Student: The target is molybdopterin synthase subunit MoaD from Cytophaga: MKVHVFAALKDVMPAALELNATDIRTIRELKETLLLTYPDAVTLLNACRFSSEKEILPLEKEITDYENIFVIPPSSGG

The starting antibody Fv, numbered sequentially along each chain, is: VH: EVQLVQSGAEVKKPGESLRISCKGSGYTSNYEYIEWVRQMPGKGLEWMGDIFPFFSDITYSPSFQGHVTISADKSISTAYLQWSSLKASDTAMYYCAREDSSGSNSFAYWGQGTLVTVSS VL: DIVMTQTPLSLPVTPGEPASISCKSSQSLLDPRLGNNYLTWYLQKPGQSPQLLIYWASKRASGVPDRFSGSGSGTDFTLKISRVEAEDVGVYYCQNTAKSPLTFGQGTKLEIK

The predicted pose of the binder on its target:
């Protein structure tokens, strides 16, 4: 599973991450993993939405079959 | 196979505007950044910024913020680099590059470069 | 910004001999959870665009001969060529791919003497 981050997140973490999905089953678990891994990104990550190519994903969404997850901060205009 | 084809060489005067292009083909994924890199004559590589065309997410190097505009038209797989008012110090080779799907953020594919000459 | 420092800046080599290039970053490029080092090496041959050589500090890109190897972790990285060939002439760059801005080292010019 490839995780893409945008905007100011790229200043404090890698723009793309290859994550093993076997122990990350939901968006909530993904978010918790990112919060633990990137402490300088905590404020931004807590404000982010998580998306597939098609839709915004709720925290309880199971993601084991997703190839790409997009982490979108609140001001991703430019 | 992935290819990046850049627009041709430009000879300009200070104060003129310019937009150069980078057209991609052969992608297996549409979820990769397009990067812009400057190389001044006889100098090293400088990262200028990038764009994620799917979301129009643009990041500039602080050295280039406000000096250039990065954009894209995803309907024709093309990224752009633009100046509103060129300076002689903008004389350089400009490369576009694309990351691959490895997740390493490495620039796996490079355009042939666009030479921009700005002479007073 | 992460500053990337390469040494040496000029590297004259006799064909068939080994070469070694150092790259040091001002901040760690190691992802502490994933274990990947976000450090990339490129070669720019004379008159050509740069080409990807090594990614994740040690993984060879497709088509890169196995005489090229990358090593190191955190802030200290090394590119080695076990036996230099004439086609290896050019400028070698390391790059931070961990955080924006995605800064390059100054380049190391490898020449045949």
């Amino acid at each position: 599973m490839k995780v893409h981050v945008f905007a100011a997140l790229k200043d404090v973490m890698p723009a793309a991450l290859e994550l093993n999905a076997t122990d990350i089953r939901t968006i909530r678990e993904l978010k918790e993993t990112l919060l633990l891994t990137y402490p300088d990104a905590v404020t931004l990550l807590n404000a982010c939405r998580f998306s597939s190519e098609k839709e915004i994903l709720p925290l309880e969404k199971e993601i084991t079959d997703y190839e790409n997850i997009f982490v979108i901060p609140p001001s991703s205009g430019g | 196979e992935v290819q990046l084809v850049q627009s041709g060489a430009e000879v300009k005067k200070p104060g003129e505007s310019l937009r150069i292009s980078c057209k991609g083909s052969g992608y297996t994924s549409n979820y990769e950044y397009i990067e812009w890199v400057r190389q001044m004559p006889g100098k090293g590589l400088e990262w200028m910024g990038d764009i994620f065309p799917f979301f129009s997410d643009i990041t500039y190097s602080p050295s280039f913020q406000g000096h250039v505009t990065i954009s894209a038209d995803k309907s024709i797989s093309t990224a752009y680099l633009q100046w509103s008012s060129l300076k002689a110090s903008d004389t350089a080779m400009y490369y576009c590059a694309r990351e691959d799907s490895s997740g390493s953020n490495s620039f796996a594919y490079w355009g042939q470069g666009t030479l921009v000459t700005v002479s007073s | 910004d992460i500053v990337m420092t390469q040494t040496p800046l000029s590297l004259p080599v006799t064909p068939g001999e080994p070469a070694s290039i150092s790259c040091k970053s001002s901040q760690s490029l190691l992802d502490p959870r994933l274990g990947n080092n976000y450090l990339t090496w490129y070669l720019q041959k004379p008159g050509q665009s740069p080409q990807l050589l090594i990614y994740w500090a040690s993984k060879r890109a497709s088509g890169v001969p196995d005489r090229f190897s990358g090593s190191g972790s955190g802030t200290d990285f090394t590119l080695k060529i076990s036996r230099v060939e004439a086609e290896d002439v050019g400028v070698y760059y390391c790059q931070n791919t961990a955080k924006s801005p995605l800064t390059f080292g100054q380049g190391t010019k490898l020449e045949i003497k």

Tutor: All the structures and binding changes here come from computation, not measurement.

Student: What does light Lys99→Arg/Ser100→Asn do? Lys99 rests on target Asp11 and Val12, while Ser100 touches target Lys10 and shares a backbone hydrogen bond with it.

Tutor: It is expected to help, and becomes the parent sequence. Those contacts persist, Arg99 also reaches target Met13, and light Pro32 meets target Thr37. Broader coverage may be the reason, though neither swap is isolated.

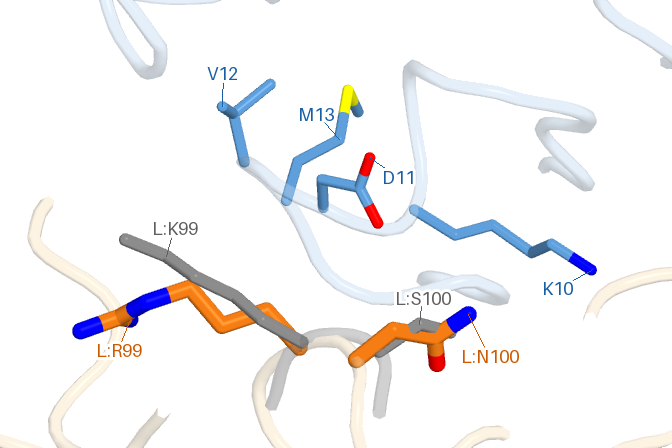
Light Lys99→Arg/Ser100→Asn, old side chains gray and new ones orange, with target Lys10, Asp11, Val12 and Met13 in blue. Throughout, dashed lines are the polar contacts of just the one model drawn; the text goes by what most predictions agree on, which may be fewer bonds.

Student: And heavy Asp50→Thr/light Asp31→Asn? Asp50 forms a salt bridge with target Lys10, and Asp31 touches and hydrogen-bonds to target Tyr38.

Tutor: That is expected to hurt. Asn31 keeps the hydrogen bond, but neutral Thr50 loses the bridge, a likely cost. Light Tyr38 also loses its bond to the target's Ala16 backbone.

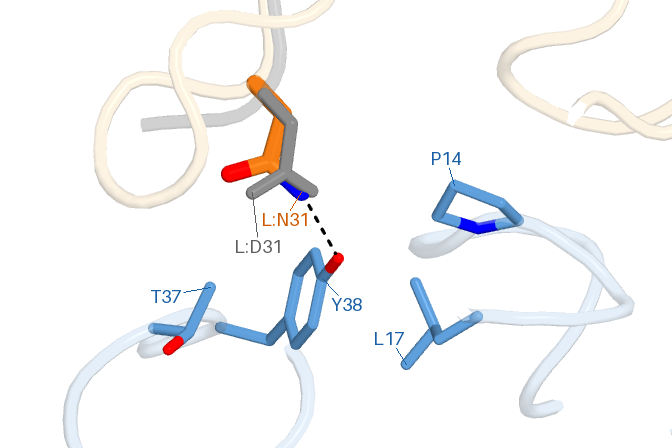
Light Asp31→Asn with target Pro14 and Tyr38.

Student: What about heavy Phe52→Ser/light Arg99→His? Phe52 lies against target Phe6 and Phe70, and Arg99 spans target Asp11 to Met13.

Tutor: This mutant is expected to hurt badly. Ser52 loses target Phe70, and His99 loses target Val12. Serine is probably too small to cover that aromatic patch, though both swaps may contribute.

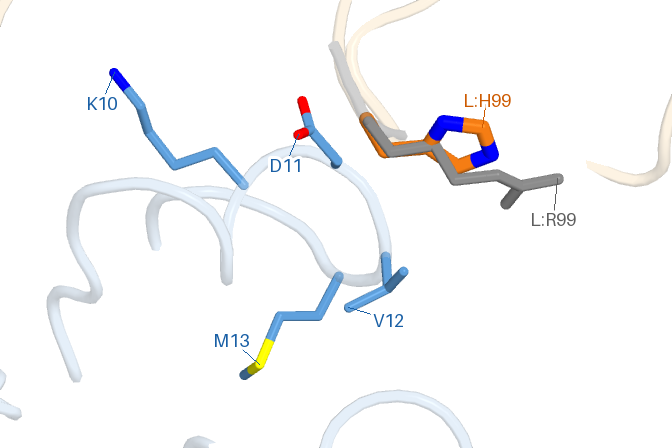
Light Arg99→His with target Asp11, Val12 and Met13.

Student: Light Arg33 forms a salt bridge with target Asp23 and touches target Thr33 and Thr37. How does Arg33→Leu fare?

Tutor: The swap is expected to help, and is carried forward. Leu33 settles against target Leu17, Leu19 and Thr37. Covering that hydrophobic surface apparently outweighs the lost bridge.

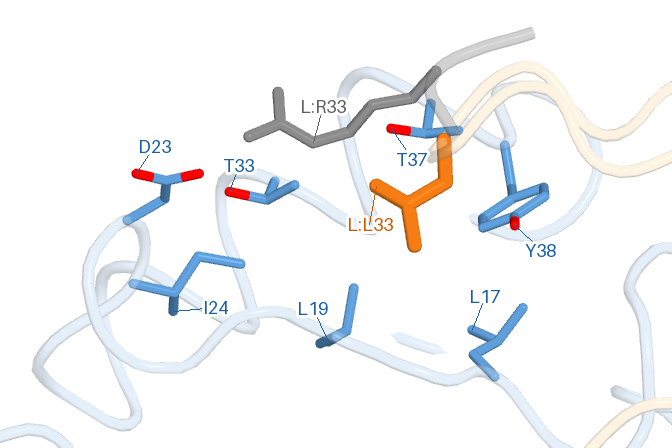
Light Arg33→Leu with target Leu17, Leu19, Asp23 and Thr37.

Student: Take heavy Phe54→Val/Asp57→His. Phe54 touches target Glu53. Asp57 meets the target at Phe6, hydrogen-bonds to its Ala7 backbone and pairs with its Lys10.

Tutor: Little change is expected, so the parent sequence stays. Val54 has no lasting contact, while His57 gives up the polar bonds and rests on target Phe6 and Pro73. New packing may offset the losses.

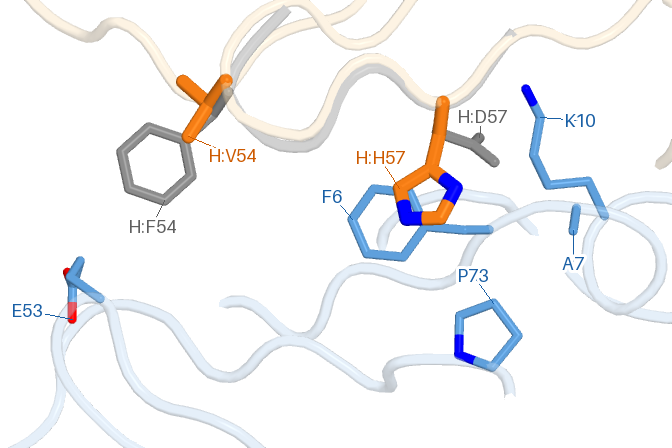
Heavy Phe54→Val/Asp57→His with target Phe6, Lys10, Glu53 and Pro73.

Student: And heavy Glu99→Gly/heavy Ser102→Thr/light Tyr38→Met? Glu99 has no stable target contact, and Ser102 grazes target Glu18. Light Tyr38 touches target Pro14 and hydrogen-bonds to the target's Ala16 backbone.

Tutor: Together they are expected to help, and all are kept. Met38 retains only Pro14, and the heavy swaps add no contacts. Light Leu33 gains target Thr33, while light Leu34 takes over target Leu17. These shifts don't clearly explain the gain.

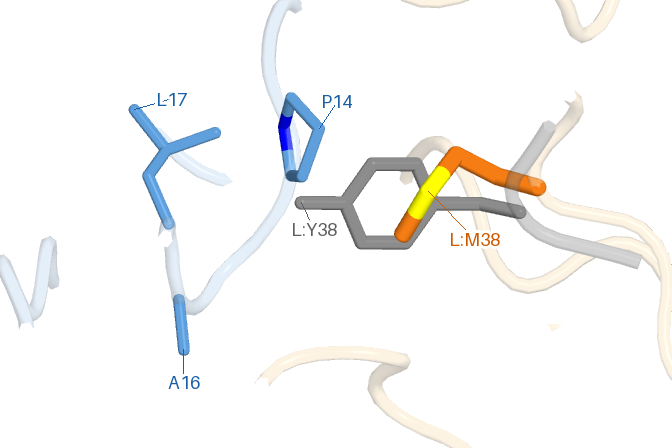
Light Tyr38→Met with target Pro14, Ala16 and Leu17.

Student: What of heavy Phe52→Ser/Asn105→Pro? Phe52 now contacts target His4, Phe6 and Phe70, and Asn105 hydrogen-bonds to the target's Ala16 backbone.

Tutor: They are expected to hurt greatly. Ser52 merely brushes Phe6, Pro105 loses the bond, and heavy Phe54 and Phe55 shed contacts. The missing ring may have supported its neighbours, but the proline could be costly too.

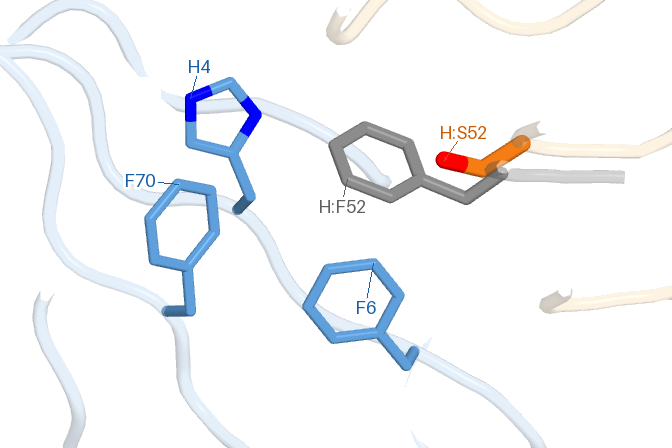
Heavy Phe52→Ser with target His4, Phe6 and Phe70.

Student: How about heavy Tyr31→Phe/light Arg99→Lys? Tyr31 covers target Glu53, Asn68 and Phe70, and Arg99 still spans target Asp11 to Met13.

Tutor: No real difference is expected, and neither is kept. Phe31 holds the same contacts, suggesting the hydroxyl is dispensable. Lys99 loses target Met13, so that contact may matter little after all.

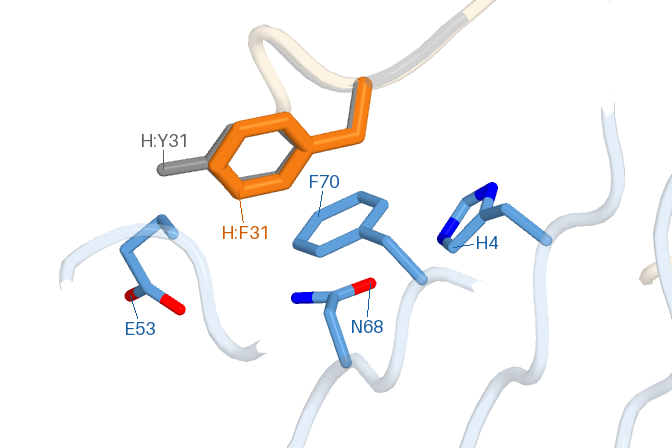
Heavy Tyr31→Phe with target Glu53, Asn68 and Phe70.

Student: Consider heavy Tyr31→Ile/heavy Ser101→Tyr/light Leu33→Asn. Tyr31 sits as before, Ser101 skims target Lys2 and Glu18, and Leu33 nestles among target Leu19, Thr33, Thr37 and Tyr38.

Tutor: The combination is expected to hurt severely. Ile31 keeps only target Phe70, and Asn33 trades its packing for a hydrogen bond to the target's Glu18 backbone. Tyr101 touches target Lys2 and bonds to target Asn68, but these gains seemingly cannot repay the lost packing.

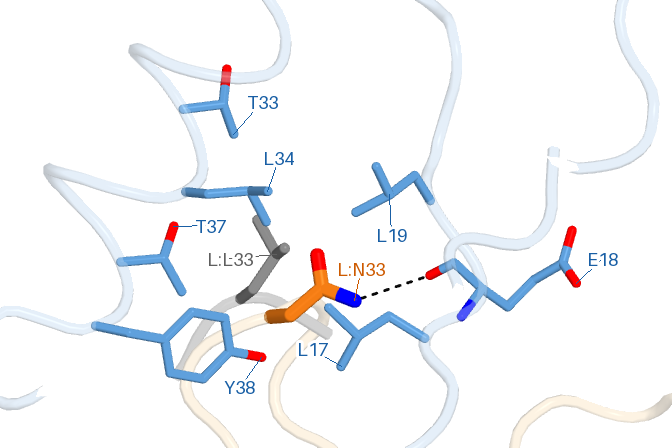
Light Leu33→Asn with target Glu18, Leu19, Thr37 and Tyr38.

Student: And heavy Gly103→Tyr/light Asp31→Thr? Gly103 scarcely reaches target Lys2 and Ala16, and Asp31 hydrogen-bonds to target Tyr38.

Tutor: Binding is expected to stay similar, so neither is adopted. Tyr103 finds no steady partner, and Thr31 moves to target Pro14. Heavy Asn105 gains a bond to the target's Ala15 backbone, perhaps compensating.

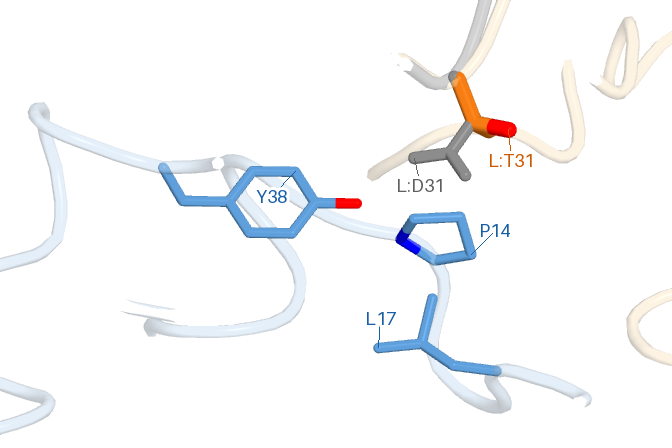
Light Asp31→Thr with target Pro14, Leu17 and Tyr38.

Student: What about heavy Tyr33→Ser/Asp57→Met? Both old residues contact target Phe6 and Lys10. Each also hydrogen-bonds to the target backbone, Tyr33 at Val5 and Asp57 at Ala7.

Tutor: This pair is expected to help, and joins the parent sequence. Ser33 has no lasting contact, but Met57 lies across target Phe6, Ile72 and Pro73. A flexible nonpolar chain plausibly suits that patch while heavy Asp50 still pairs with target Lys10, though either swap could supply the gain.

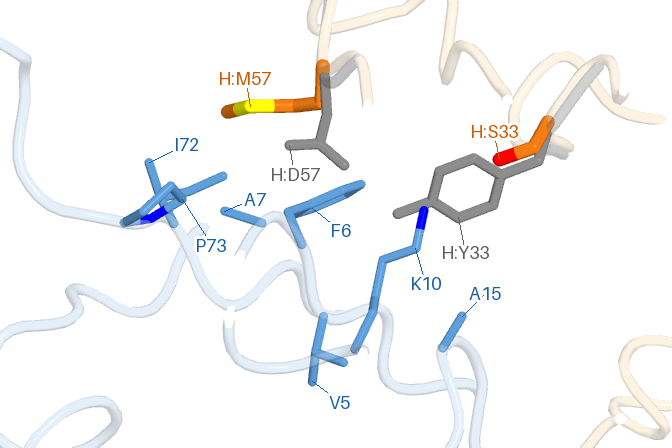
Heavy Tyr33→Ser/Asp57→Met with target Phe6, Lys10, Ile72 and Pro73.

Student: Then heavy Glu32→Tyr/heavy Phe52→Leu/light Asp31→Leu? Glu32 forms a salt bridge with target Lys2, Phe52 covers the aromatic patch, and Asp31 meets target Pro14 and Tyr38.

Tutor: It is expected to hurt a great deal. No reliable binding arrangement emerges, so the new contacts are unknown. Removing a salt bridge, a ring and a hydrogen bond together may be too much.

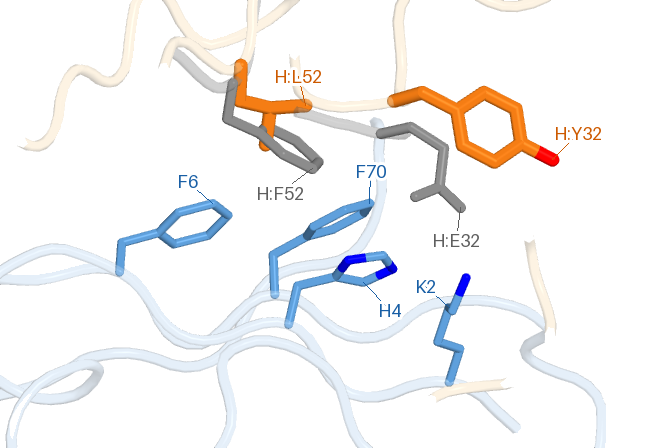
Heavy Glu32→Tyr/Phe52→Leu overlaid on the parent's pose, with target Lys2, His4, Phe6 and Phe70.

Student: How does heavy Asp50→His/Ser101→Phe do? Asp50 pairs with target Lys10, and Ser101 grazes target Lys2 and Glu18.

Tutor: These swaps are expected to hurt sharply, and the antibody cannot be placed confidently. Losing the acid may matter, as with threonine earlier, but phenylalanine's bulk could also interfere.

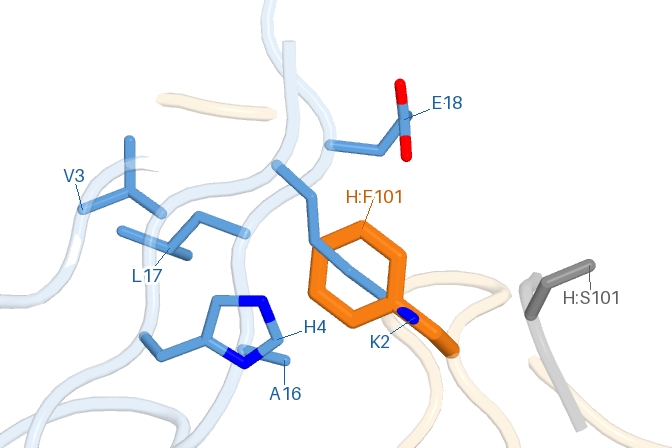
Heavy Ser101→Phe overlaid on the parent's pose, with target Lys2, His4 and Glu18.

Student: And heavy Phe55→Asn/light Leu33→Ser? Phe55 rests on target Phe6, Phe70 and Ile72, and Leu33 on target Leu19, Thr37 and Tyr38.

Tutor: That mutant is expected to hurt. Asn55 keeps only Phe6, and Ser33 hardly reaches its neighbours. Small polar side chains probably leave both hydrophobic patches poorly covered.

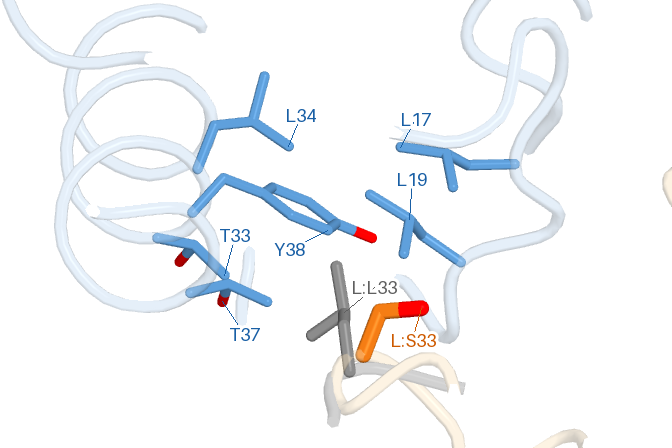
Light Leu33→Ser with target Leu19, Thr37 and Tyr38.

Student: Heavy Gly103 still just brushes target Lys2 and Ala16. What does Gly103→Ala do?

Tutor: It is expected neither to help nor to hurt, and glycine stays. Like tyrosine, alanine makes no stable target contact, suggesting this position is peripheral.

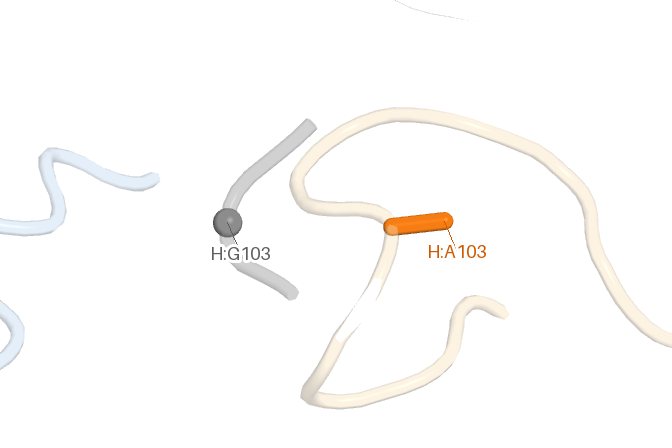
Heavy Gly103→Ala, with the parent overlaid on the new pose and no target residue near enough to draw.

Student: What of heavy Tyr31→Lys/light Pro32→Phe? Tyr31 touches target Glu53, Asn68 and Phe70, and Pro32 touches target Thr37.

Tutor: The expected effect is about neutral, leaving the parent sequence unchanged. Lys31 retains Glu53 and Phe70, while Phe32 loses contact. Lysine's long chain and positive charge may stand in for the ring beside that glutamate.

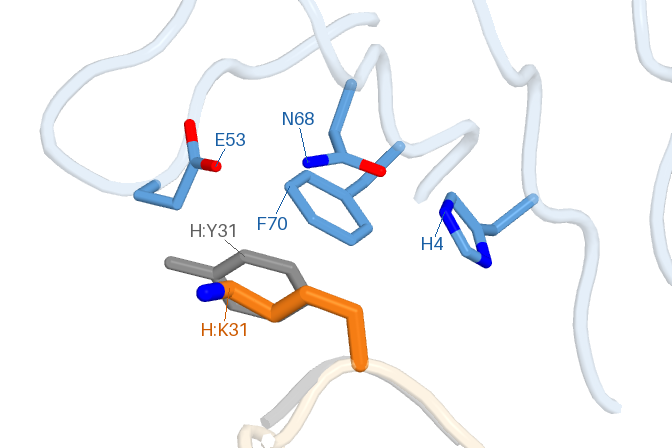
Heavy Tyr31→Lys with target Glu53, Asn68 and Phe70.

Student: And heavy Phe55→Lys/light Leu33→Ile? The old residues cover the target's Phe6 and Leu19 patches, respectively.

Tutor: The pair is expected to hurt substantially. Ile33 keeps leucine's partners. Lys55 retains target Phe70 and Ile72 but loses Phe6, and heavy Asn105 loses its bond to the target backbone. Charge on a hydrophobic patch is a plausible cause, though isoleucine's branching may contribute.

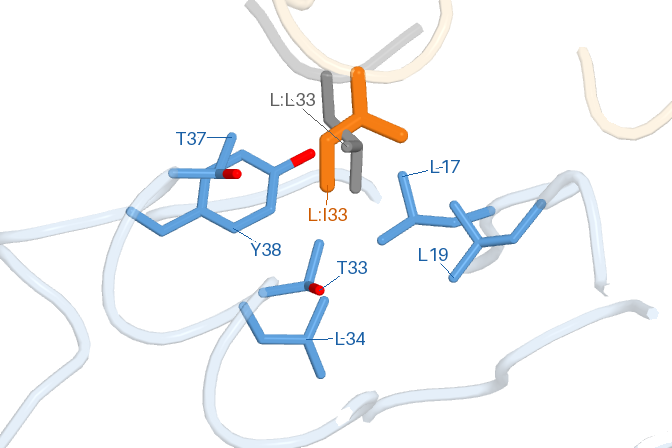
Light Leu33→Ile with target Leu19, Thr37 and Tyr38.

Student: How about heavy Met57→Leu/light Asp31→Phe/light Arg99→Gln? Met57 covers target Phe6, Ile72 and Pro73, Asp31 meets target Pro14 and Tyr38, and Arg99 spans target Asp11 to Met13.

Tutor: This is expected to hurt badly. Phe31 might crowd its site, but without a trustworthy model of the complex, the cause remains open.

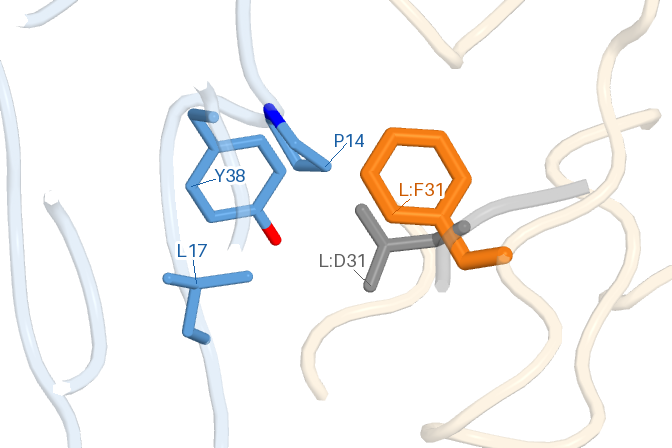
Light Asp31→Phe overlaid on the parent's pose, with target Pro14, Leu17 and Tyr38.

Student: Which design comes out best?

Tutor: The one combining heavy Tyr33→Ser/Asp57→Met/Glu99→Gly/Ser102→Thr with light Arg33→Leu/Tyr38→Met/Lys99→Arg/Ser100→Asn. Relative to the start, these swaps are expected to help greatly: VH: EVQLVQSGAEVKKPGESLRISCKGSGYTSNYESIEWVRQMPGKGLEWMGDIFPFFSMITYSPSFQGHVTISADKSISTAYLQWSSLKASDTAMYYCARGDSTGSNSFAYWGQGTLVTVSS VL: DIVMTQTPLSLPVTPGEPASISCKSSQSLLDPLLGNNMLTWYLQKPGQSPQLLIYWASKRASGVPDRFSGSGSGTDFTLKISRVEAEDVGVYYCQNTARNPLTFGQGTKLEIK

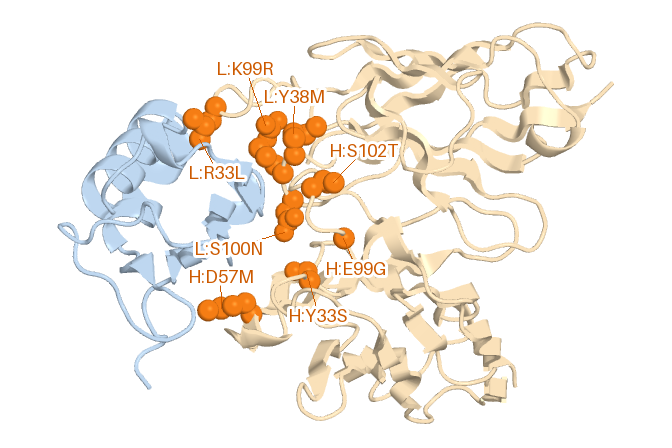
The whole final complex, target pale blue and binder pale orange, with side chains that differ from the start as orange spheres.

Student: So what does this target want from a binder?

Tutor: The predictions favor covering two hydrophobic patches. Around target Phe6, Phe70 and Ile72, they favor aromatic rings at heavy 52 and 55, and methionine at heavy 57 paired with serine at heavy 33. Around target Leu19, Thr37 and Tyr38, they favor leucine at light 33, the only gain traced to a single swap.

They also favor keeping heavy Asp50 opposite target Lys10 and, less certainly, heavy Glu32 opposite target Lys2, heavy Asn105 along the target backbone, and a small polar residue at light 31. Heavy 31 appears to accept a ring or lysine, and heavy 103 seems tolerant.

They disfavor removing those heavy-chain acids, shrinking heavy 52, putting polar or charged side chains at heavy 55 or light 33, and adding nonpolar bulk at light 31. Most of that evidence comes from combined swaps, so each position's share is an inference.